Designing a minibinder against a Pedobacter response regulator

A phenylalanine on one of the target's helices is the landmark of this site, with isoleucines and methionines nearby and polar loops on either side. The target is a response regulator from Pedobacter, possibly a single domain of it, and the binder has 63 residues. Every structure and effect described here is a computed prediction, plausible but unverified by measurement.

Target sequence: MPIAGIHILIAEDNIFNQMITSKMLEKAGYKFSIASDGIQALEMAKDVHYNIVLMDMQMPHMDGVAATIEILELYKNKDITPPVIIGCSANAMQEDKYKCLNAGMKDFLPKPFTLDDIRSVMIKWTKVD

Starting binder sequence: RKLYRYGDRTITKEEYQEAKEHAREYYDYFKERRGGKSSKEDREITLGIIEDVLRLFEEAFEQ

Predicted complex (target, then binder):
Amino acid sequence: MPIAGIHILIAEDNIFNQMITSKMLEKAGYKFSIASDGIQALEMAKDVHYNIVLMDMQMPHMDGVAATIEILELYKNKDITPPVIIGCSANAMQEDKYKCLNAGMKDFLPKPFTLDDIRSVMIKWTKVD
Amino acid sequence: RKLYRYGDRTITKEEYQEAKEHAREYYDYFKERRGGKSSKEDREITLGIIEDVLRLFEEAFEQ
Repeated sequence: MPIAGIHILIAEDNIFNQMITSKMLEKAGYKFSIASDGIQALEMAKDVHYNIVLMDMQMPHMDGVAATIEILELYKNKDITPPVIIGCSANAMQEDKYKCLNAGMKDFLPKPFTLDDIRSVMIKWTKVD
Repeated sequence: RKLYRYGDRTITKEEYQEAKEHAREYYDYFKERRGGKSSKEDREITLGIIEDVLRLFEEAFEQ
């Protein structure tokens, strides 16, 4: 069953990765939208309140760290819970984790990932107490 | 010209070839069981999704 009220944003420039992630989210039962770069992700986040953003770390024009900072700035001084930004990276050990955490990312999803990897991170961050 | 529904964008021939190569790398990675401790079932489902995407790519470019 789809999880009501949850809307995921996929920020990914590679169309294969867009399609794979989309089909995984469909199979896991989540509603999602797709942004093809960091600029589009920011513009879409101005119009829609996403619960989770799967943010690719290497995108043209605006990288994932920059996009994360800009998206979270939309929520500064507002009484609205910002989206959980999850960094998607081919090698999390080679990423500057300090820079990513300071930008506001809450978690990392190493590429390539499986359907269960997607399910686990979604459950972790959509759990309501 | 429209190549994939999930992102309603047109891609270049170069982007298409790069995506196919990338998809093959993903497939080989999971076939060789280098995806950590994922279960056989999870890996097989994931491979099936990858195969479906490859088929969609090929259909879009064959016209």

That phenylalanine is target F16. In the starting model, the binder's first helix runs past it toward the target's P112–T114 loop, its second helix lies along target M19, I20, K23 and M24, and its N-terminal loops reach target I15 and I34. Each design is compared with the reference, the best binder so far, which is initially the starting sequence. Substitutions are always in the binder.

We begin with I50R. Binder I50, in the second helix, rests against target F16 and I20. The result is a large predicted loss, and the model cannot place the binder with confidence. There are no reliable new contacts to examine, but a long, charged arginine is probably hard to accommodate against two hydrophobic side chains.

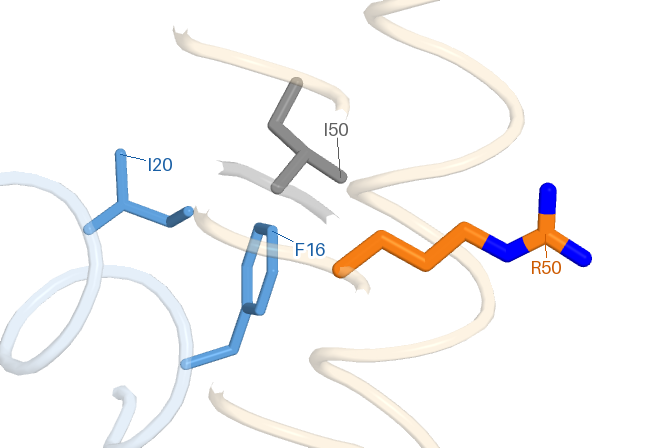
I50R laid onto the earlier pose beside target F16 and I20, with the old side chain in gray, the new one in orange and target residues in blue. In every panel, a dashed line is a polar contact in that particular model; the text goes by what most predictions agree on, which may be fewer bonds.

Y6F removes the hydroxyl from a loop tyrosine that touches target S22 and I34 and hydrogen-bonds to target E26. Predicted binding is essentially unchanged. The phenylalanine lies against target I15 and M19 instead, while binder F57 loses its contact with M19. New hydrophobic packing may offset what is given up.

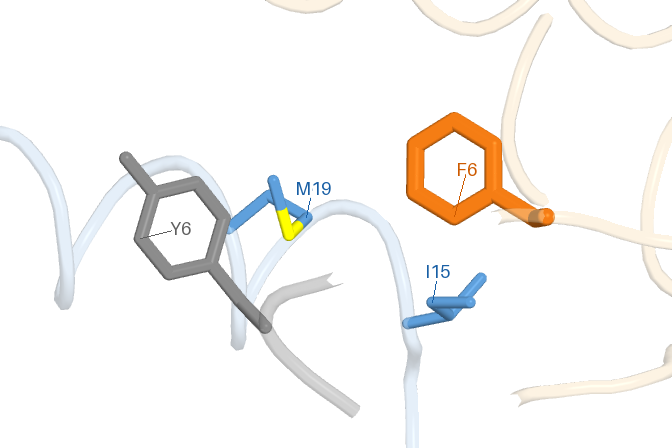
Y6F with target I15 and M19, the old binder laid onto the new pose.

A19S adds a hydroxyl in the first helix, where the alanine only grazes target I15 and F16. The prediction stays about level. Serine brushes the same residues and target N14, apparently too lightly to matter.

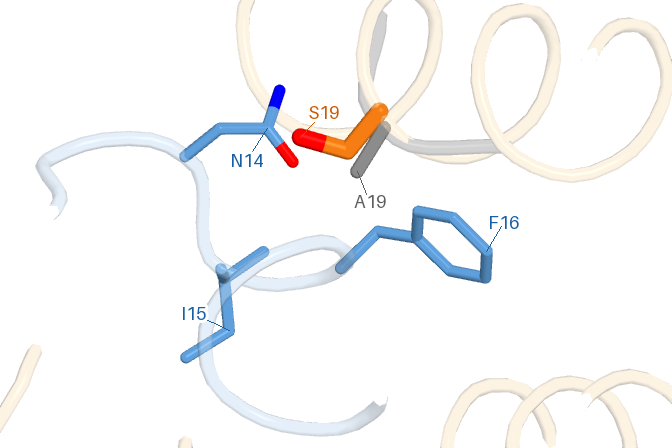
A19S near target N14, I15 and F16.

Y26H/D42W changes both helices. Binder Y26 sits against target F16 and P112. Binder D42 contacts target T114 and D116, hydrogen-bonding to T114 and to the D116 backbone despite sharing that aspartate's negative charge. The pair is predicted to impair binding severely, leaving no trustworthy pose. Tryptophan may be too bulky for this polar spot, but the two substitutions cannot be judged separately.

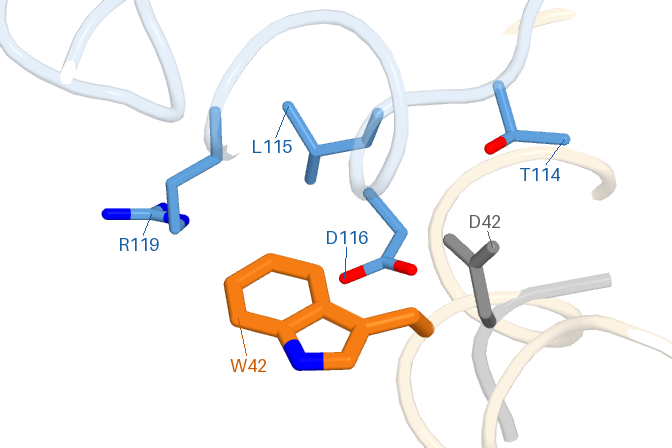
D42W with target T114, L115, D116 and R119.

In Y4M/I45S, the residues replaced are a loop tyrosine lying on target M19 and a second-helix isoleucine lying on target K27. There is no appreciable predicted change. Binder M4 hardly reaches M19, and S45 only skims target L115. Both original contacts fade at little cost, which suggests they are peripheral.

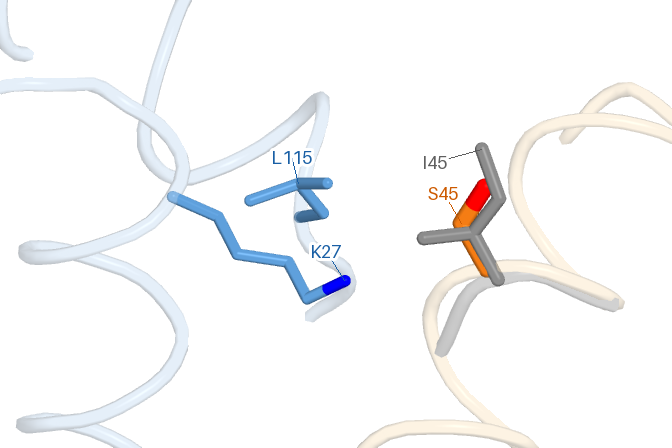
I45S near target K27 and L115.

T46A/F57Y alters two positions in the second helix. Binder T46 touches target T114 and hydrogen-bonds to the L115 backbone, while F57 covers target I15, F16 and M19. Binding is predicted to be much the same. Alanine keeps the T114 contact without the hydrogen bond. Tyrosine gives up I15, stays on F16 and M19, and hydrogen-bonds to the F16 backbone, while binder Y26 gains a bond to target N17. These exchanges may roughly cancel.

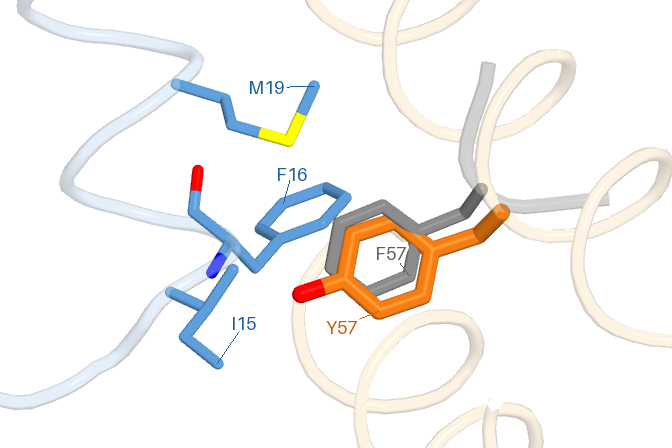
F57Y with target I15, F16 and M19.

L56S replaces a second-helix leucine that leans on target M19. The predicted effect is neutral. Serine makes no lasting contact with the target, so the leucine seems dispensable, perhaps because binder Y4, V53 and F57 also cover that methionine.

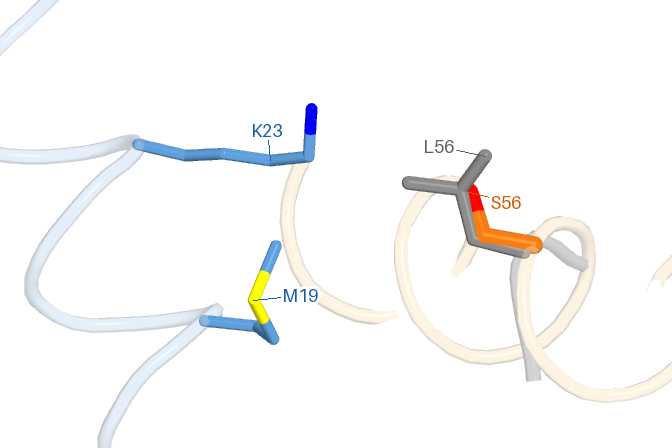
L56S near target M19 and K23.

A19L/Y26W enlarges two first-helix residues, the alanine grazing target I15 and F16 and the tyrosine on target F16 and P112. This yields neither a predicted gain nor a loss. Binder L19 now packs against I15 and F16, and W26 spreads across target F16, I20, K111, P112 and F113. There is evidently room for both, but a broader contact surface does not by itself improve the prediction.

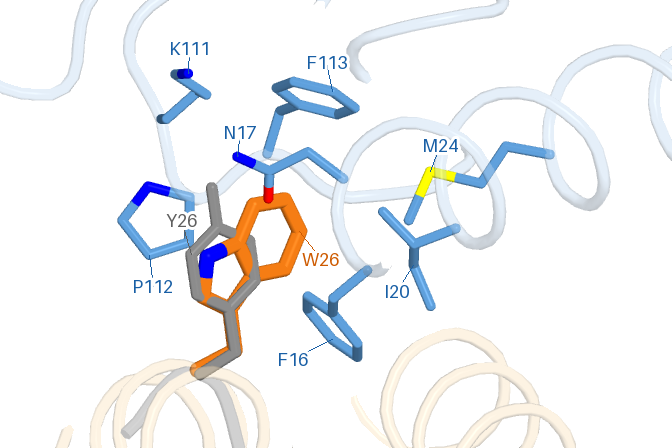
Y26W among target F16, I20, K111, P112 and F113.

D42H changes only the aspartate that hydrogen-bonds to target T114 and the D116 backbone. It is predicted to impair binding. Histidine touches and hydrogen-bonds to D116, but the backbone bond and the T114 contacts disappear. Those interactions appear to be worth more than relief from the neighboring like charge.

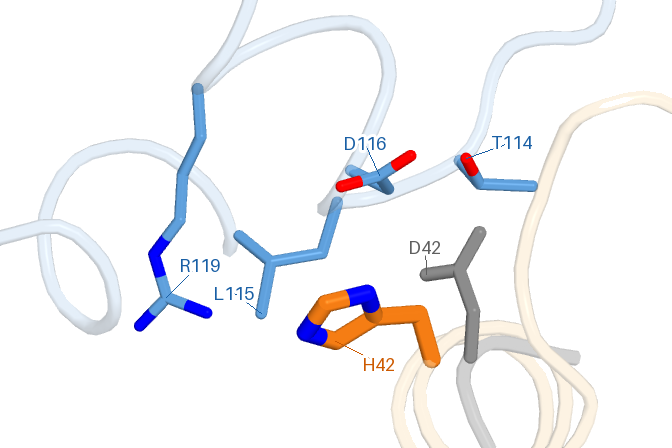
D42H with target T114, L115, D116 and R119.

I49D puts a carboxylate in the second helix, where isoleucine packs against target K23 and M24. The outcome is a predicted loss. Binder D49 touches K23 and forms a salt bridge with target K27, and binder D52 gains one with K23. However, the M24 contact goes, as do binder I45's contact with K27, T46's bond to the target L115 backbone and F57's packing on F16. Exposed salt bridges compete with water and probably cannot repay this loss of fit.

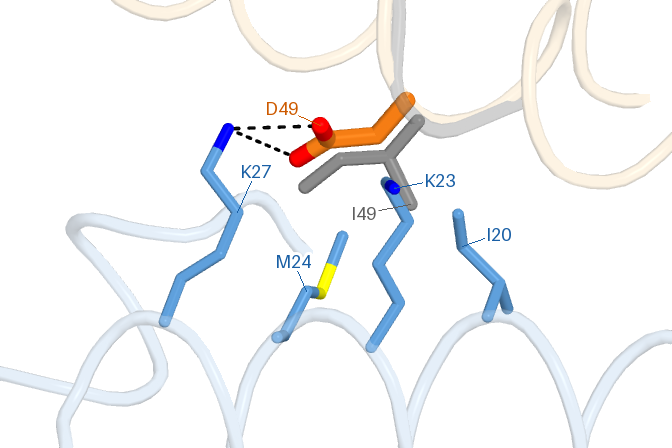
I49D with target I20, K23, M24 and K27.

Y29N/D42S replaces a first-helix tyrosine resting on target P112, along with the aspartate bonded to target T114 and the D116 backbone. Predicted binding holds steady. Binder N29 still touches P112. S42 leaves T114 but keeps the D116 backbone bond and adds a bond to that residue's side chain. Among other shifts, binder R33 gains a hydrogen bond to the target P112 backbone and a salt bridge with target D117. A small polar residue may suit position 42, although these other changes could be compensating.

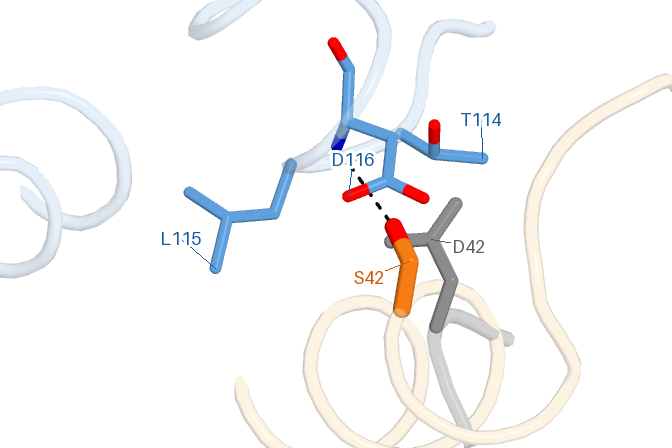
D42S with target T114, L115 and D116.

D42L swaps the same hydrogen-bonding aspartate, beside target T114 and D116, for a hydrophobic residue of similar size. The model predicts a loss in binding. Leucine only packs against D116, and binder I45 and F57 lose their respective contacts with target K27 and F16. Histidine and leucine both forfeit the backbone bond that serine keeps, making that bond a plausible explanation for the pattern.

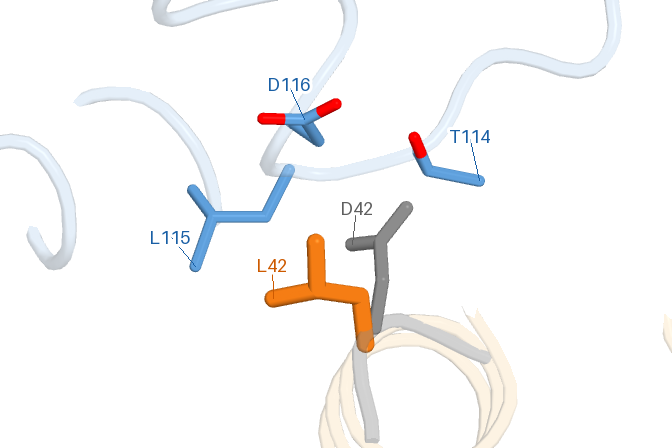
D42L with target T114, L115 and D116.

H22K replaces a first-helix histidine that touches target F16 and hydrogen-bonds to target N17. It is predicted to improve binding, and this design becomes the reference. Lysine lies against target N14 and F16. Binder Y26 takes over the N17 hydrogen bond and reaches target I20, while binder L54 comes onto F16. The flexible lysine may let its neighbors settle more favorably, and it forms no salt bridge with the target that would point to its charge instead.

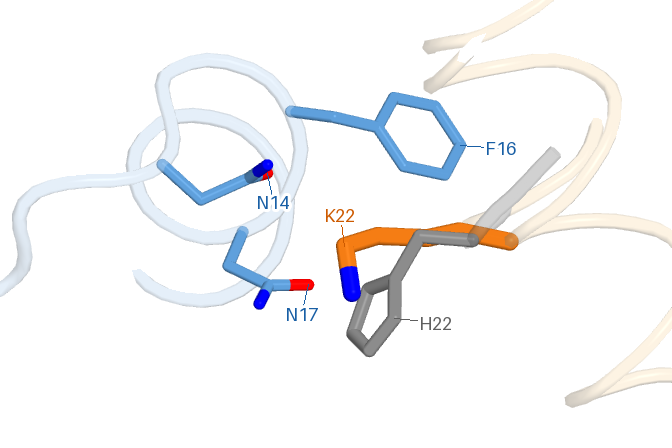
H22K with target N14, F16 and N17.

Y6F is now tested with K22 in place, in a reference where binder Y6 rests on target M19. Again the prediction scarcely moves. Phenylalanine contacts target I15 and M19, and binder Y26 regains F16. The hydroxyl seems unimportant in either background, and the reference keeps its tyrosine.

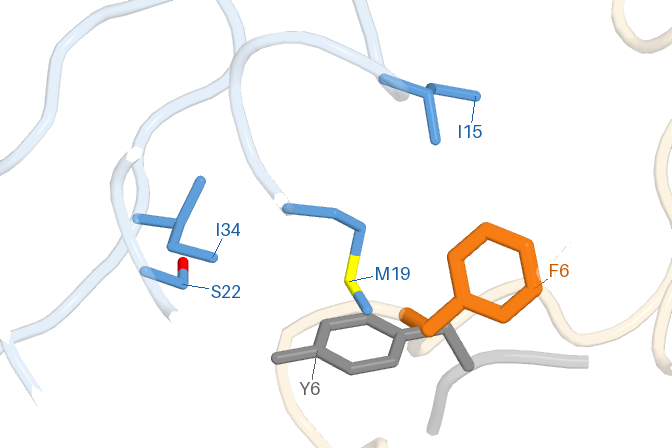
Y6F with target I15, M19, S22 and I34.

I50K changes the second-helix isoleucine, which in this reference packs against target I20. A large predicted loss follows. The binder shifts, and K50 makes no stable target contact. Binder D42 loses its bonds to target T114 and the D116 backbone, and Y26 loses its bond to N17, outcomes that new contacts such as a salt bridge from binder K37 to target D117 do not make up for. As with arginine, the likely problem is a long, charged side chain facing a hydrophobic surface.

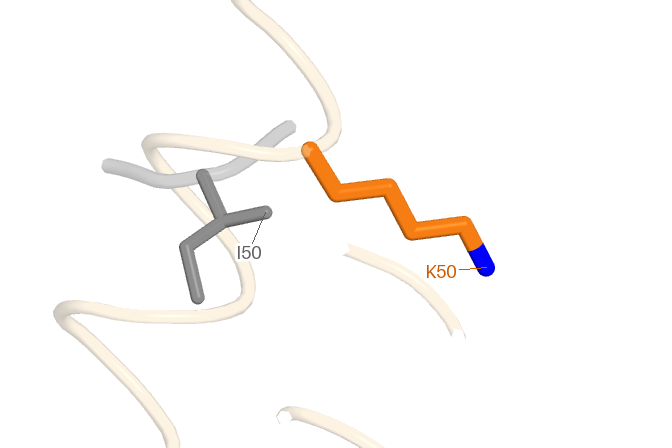
I50K, with the old binder laid onto the new pose and no target residue close enough to be drawn.

R5F/Y26Q replaces a loop arginine that has no consistent target contact, together with the tyrosine that hydrogen-bonds to target N17 and touches I20 and P112. The pair brings a predicted gain and becomes the reference. Binder F5 packs on target I15, while Q26 keeps the N17 bond and the P112 contact. Binder Y16 comes onto target I15 and F16, and R9 bonds to the target D13 backbone, although K22 leaves F16. Better coverage of I15 and F16 may explain the gain, but neither substitution is tested alone.

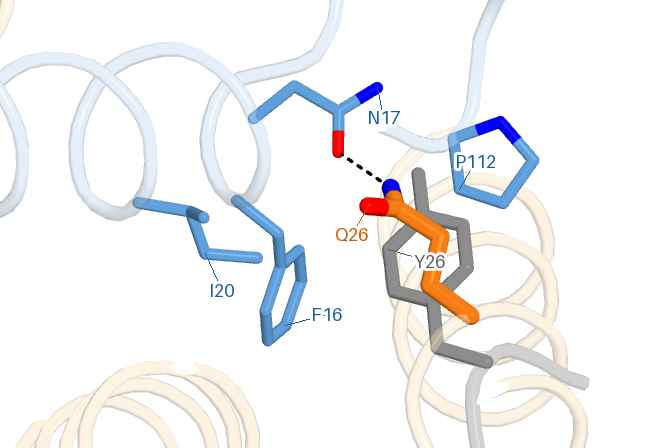
Y26Q with target F16, N17, I20 and P112.

This design is the best overall. It carries R5F/H22K/Y26Q, has a confidently modelled interface, and represents a large predicted gain over the start.

Final binder sequence: RKLYFYGDRTITKEEYQEAKEKAREQYDYFKERRGGKSSKEDREITLGIIEDVLRLFEEAFEQ

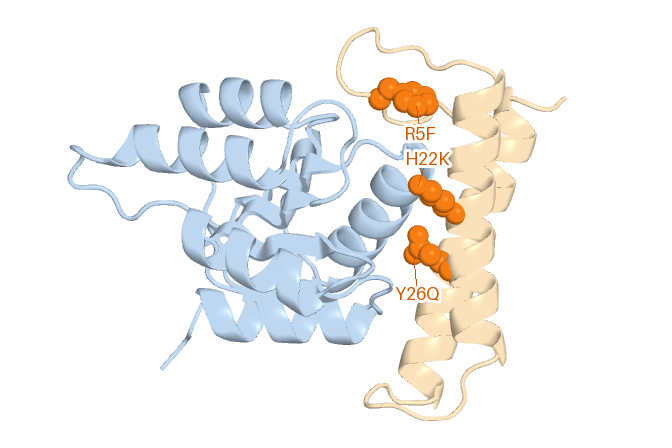
The final complex, with the target in pale blue, the binder in pale orange and side chains that differ from the start as orange spheres.

The predictions favor a binder that covers the target's hydrophobic stretch of I15, F16, M19, I20 and M24 with nonpolar side chains. Binder I50 is the most sensitive position tested, with large predicted losses for both arginine and lysine. Position 49 favors isoleucine over aspartate, even with target lysines nearby. Binder V53, L54 and an aromatic residue at 57 complete this surface, and F30 covers the target's P112–T114 loop, although 30, 53 and 54 are never varied.

At the polar edge, the predictions favor a small side chain at binder position 42 that can hydrogen-bond to the target D116 backbone, such as aspartate or possibly serine, and disfavor histidine and leucine. They also favor lysine over histidine at 22, and the combination of phenylalanine at 5, against target I15, with glutamine at 26, bonded to target N17. Binder positions 4, 6, 19, 29, 45, 46 and 56 tolerate the substitutions tried. The changes to avoid are those that put charge into the hydrophobic center or give up the backbone bond at position 42.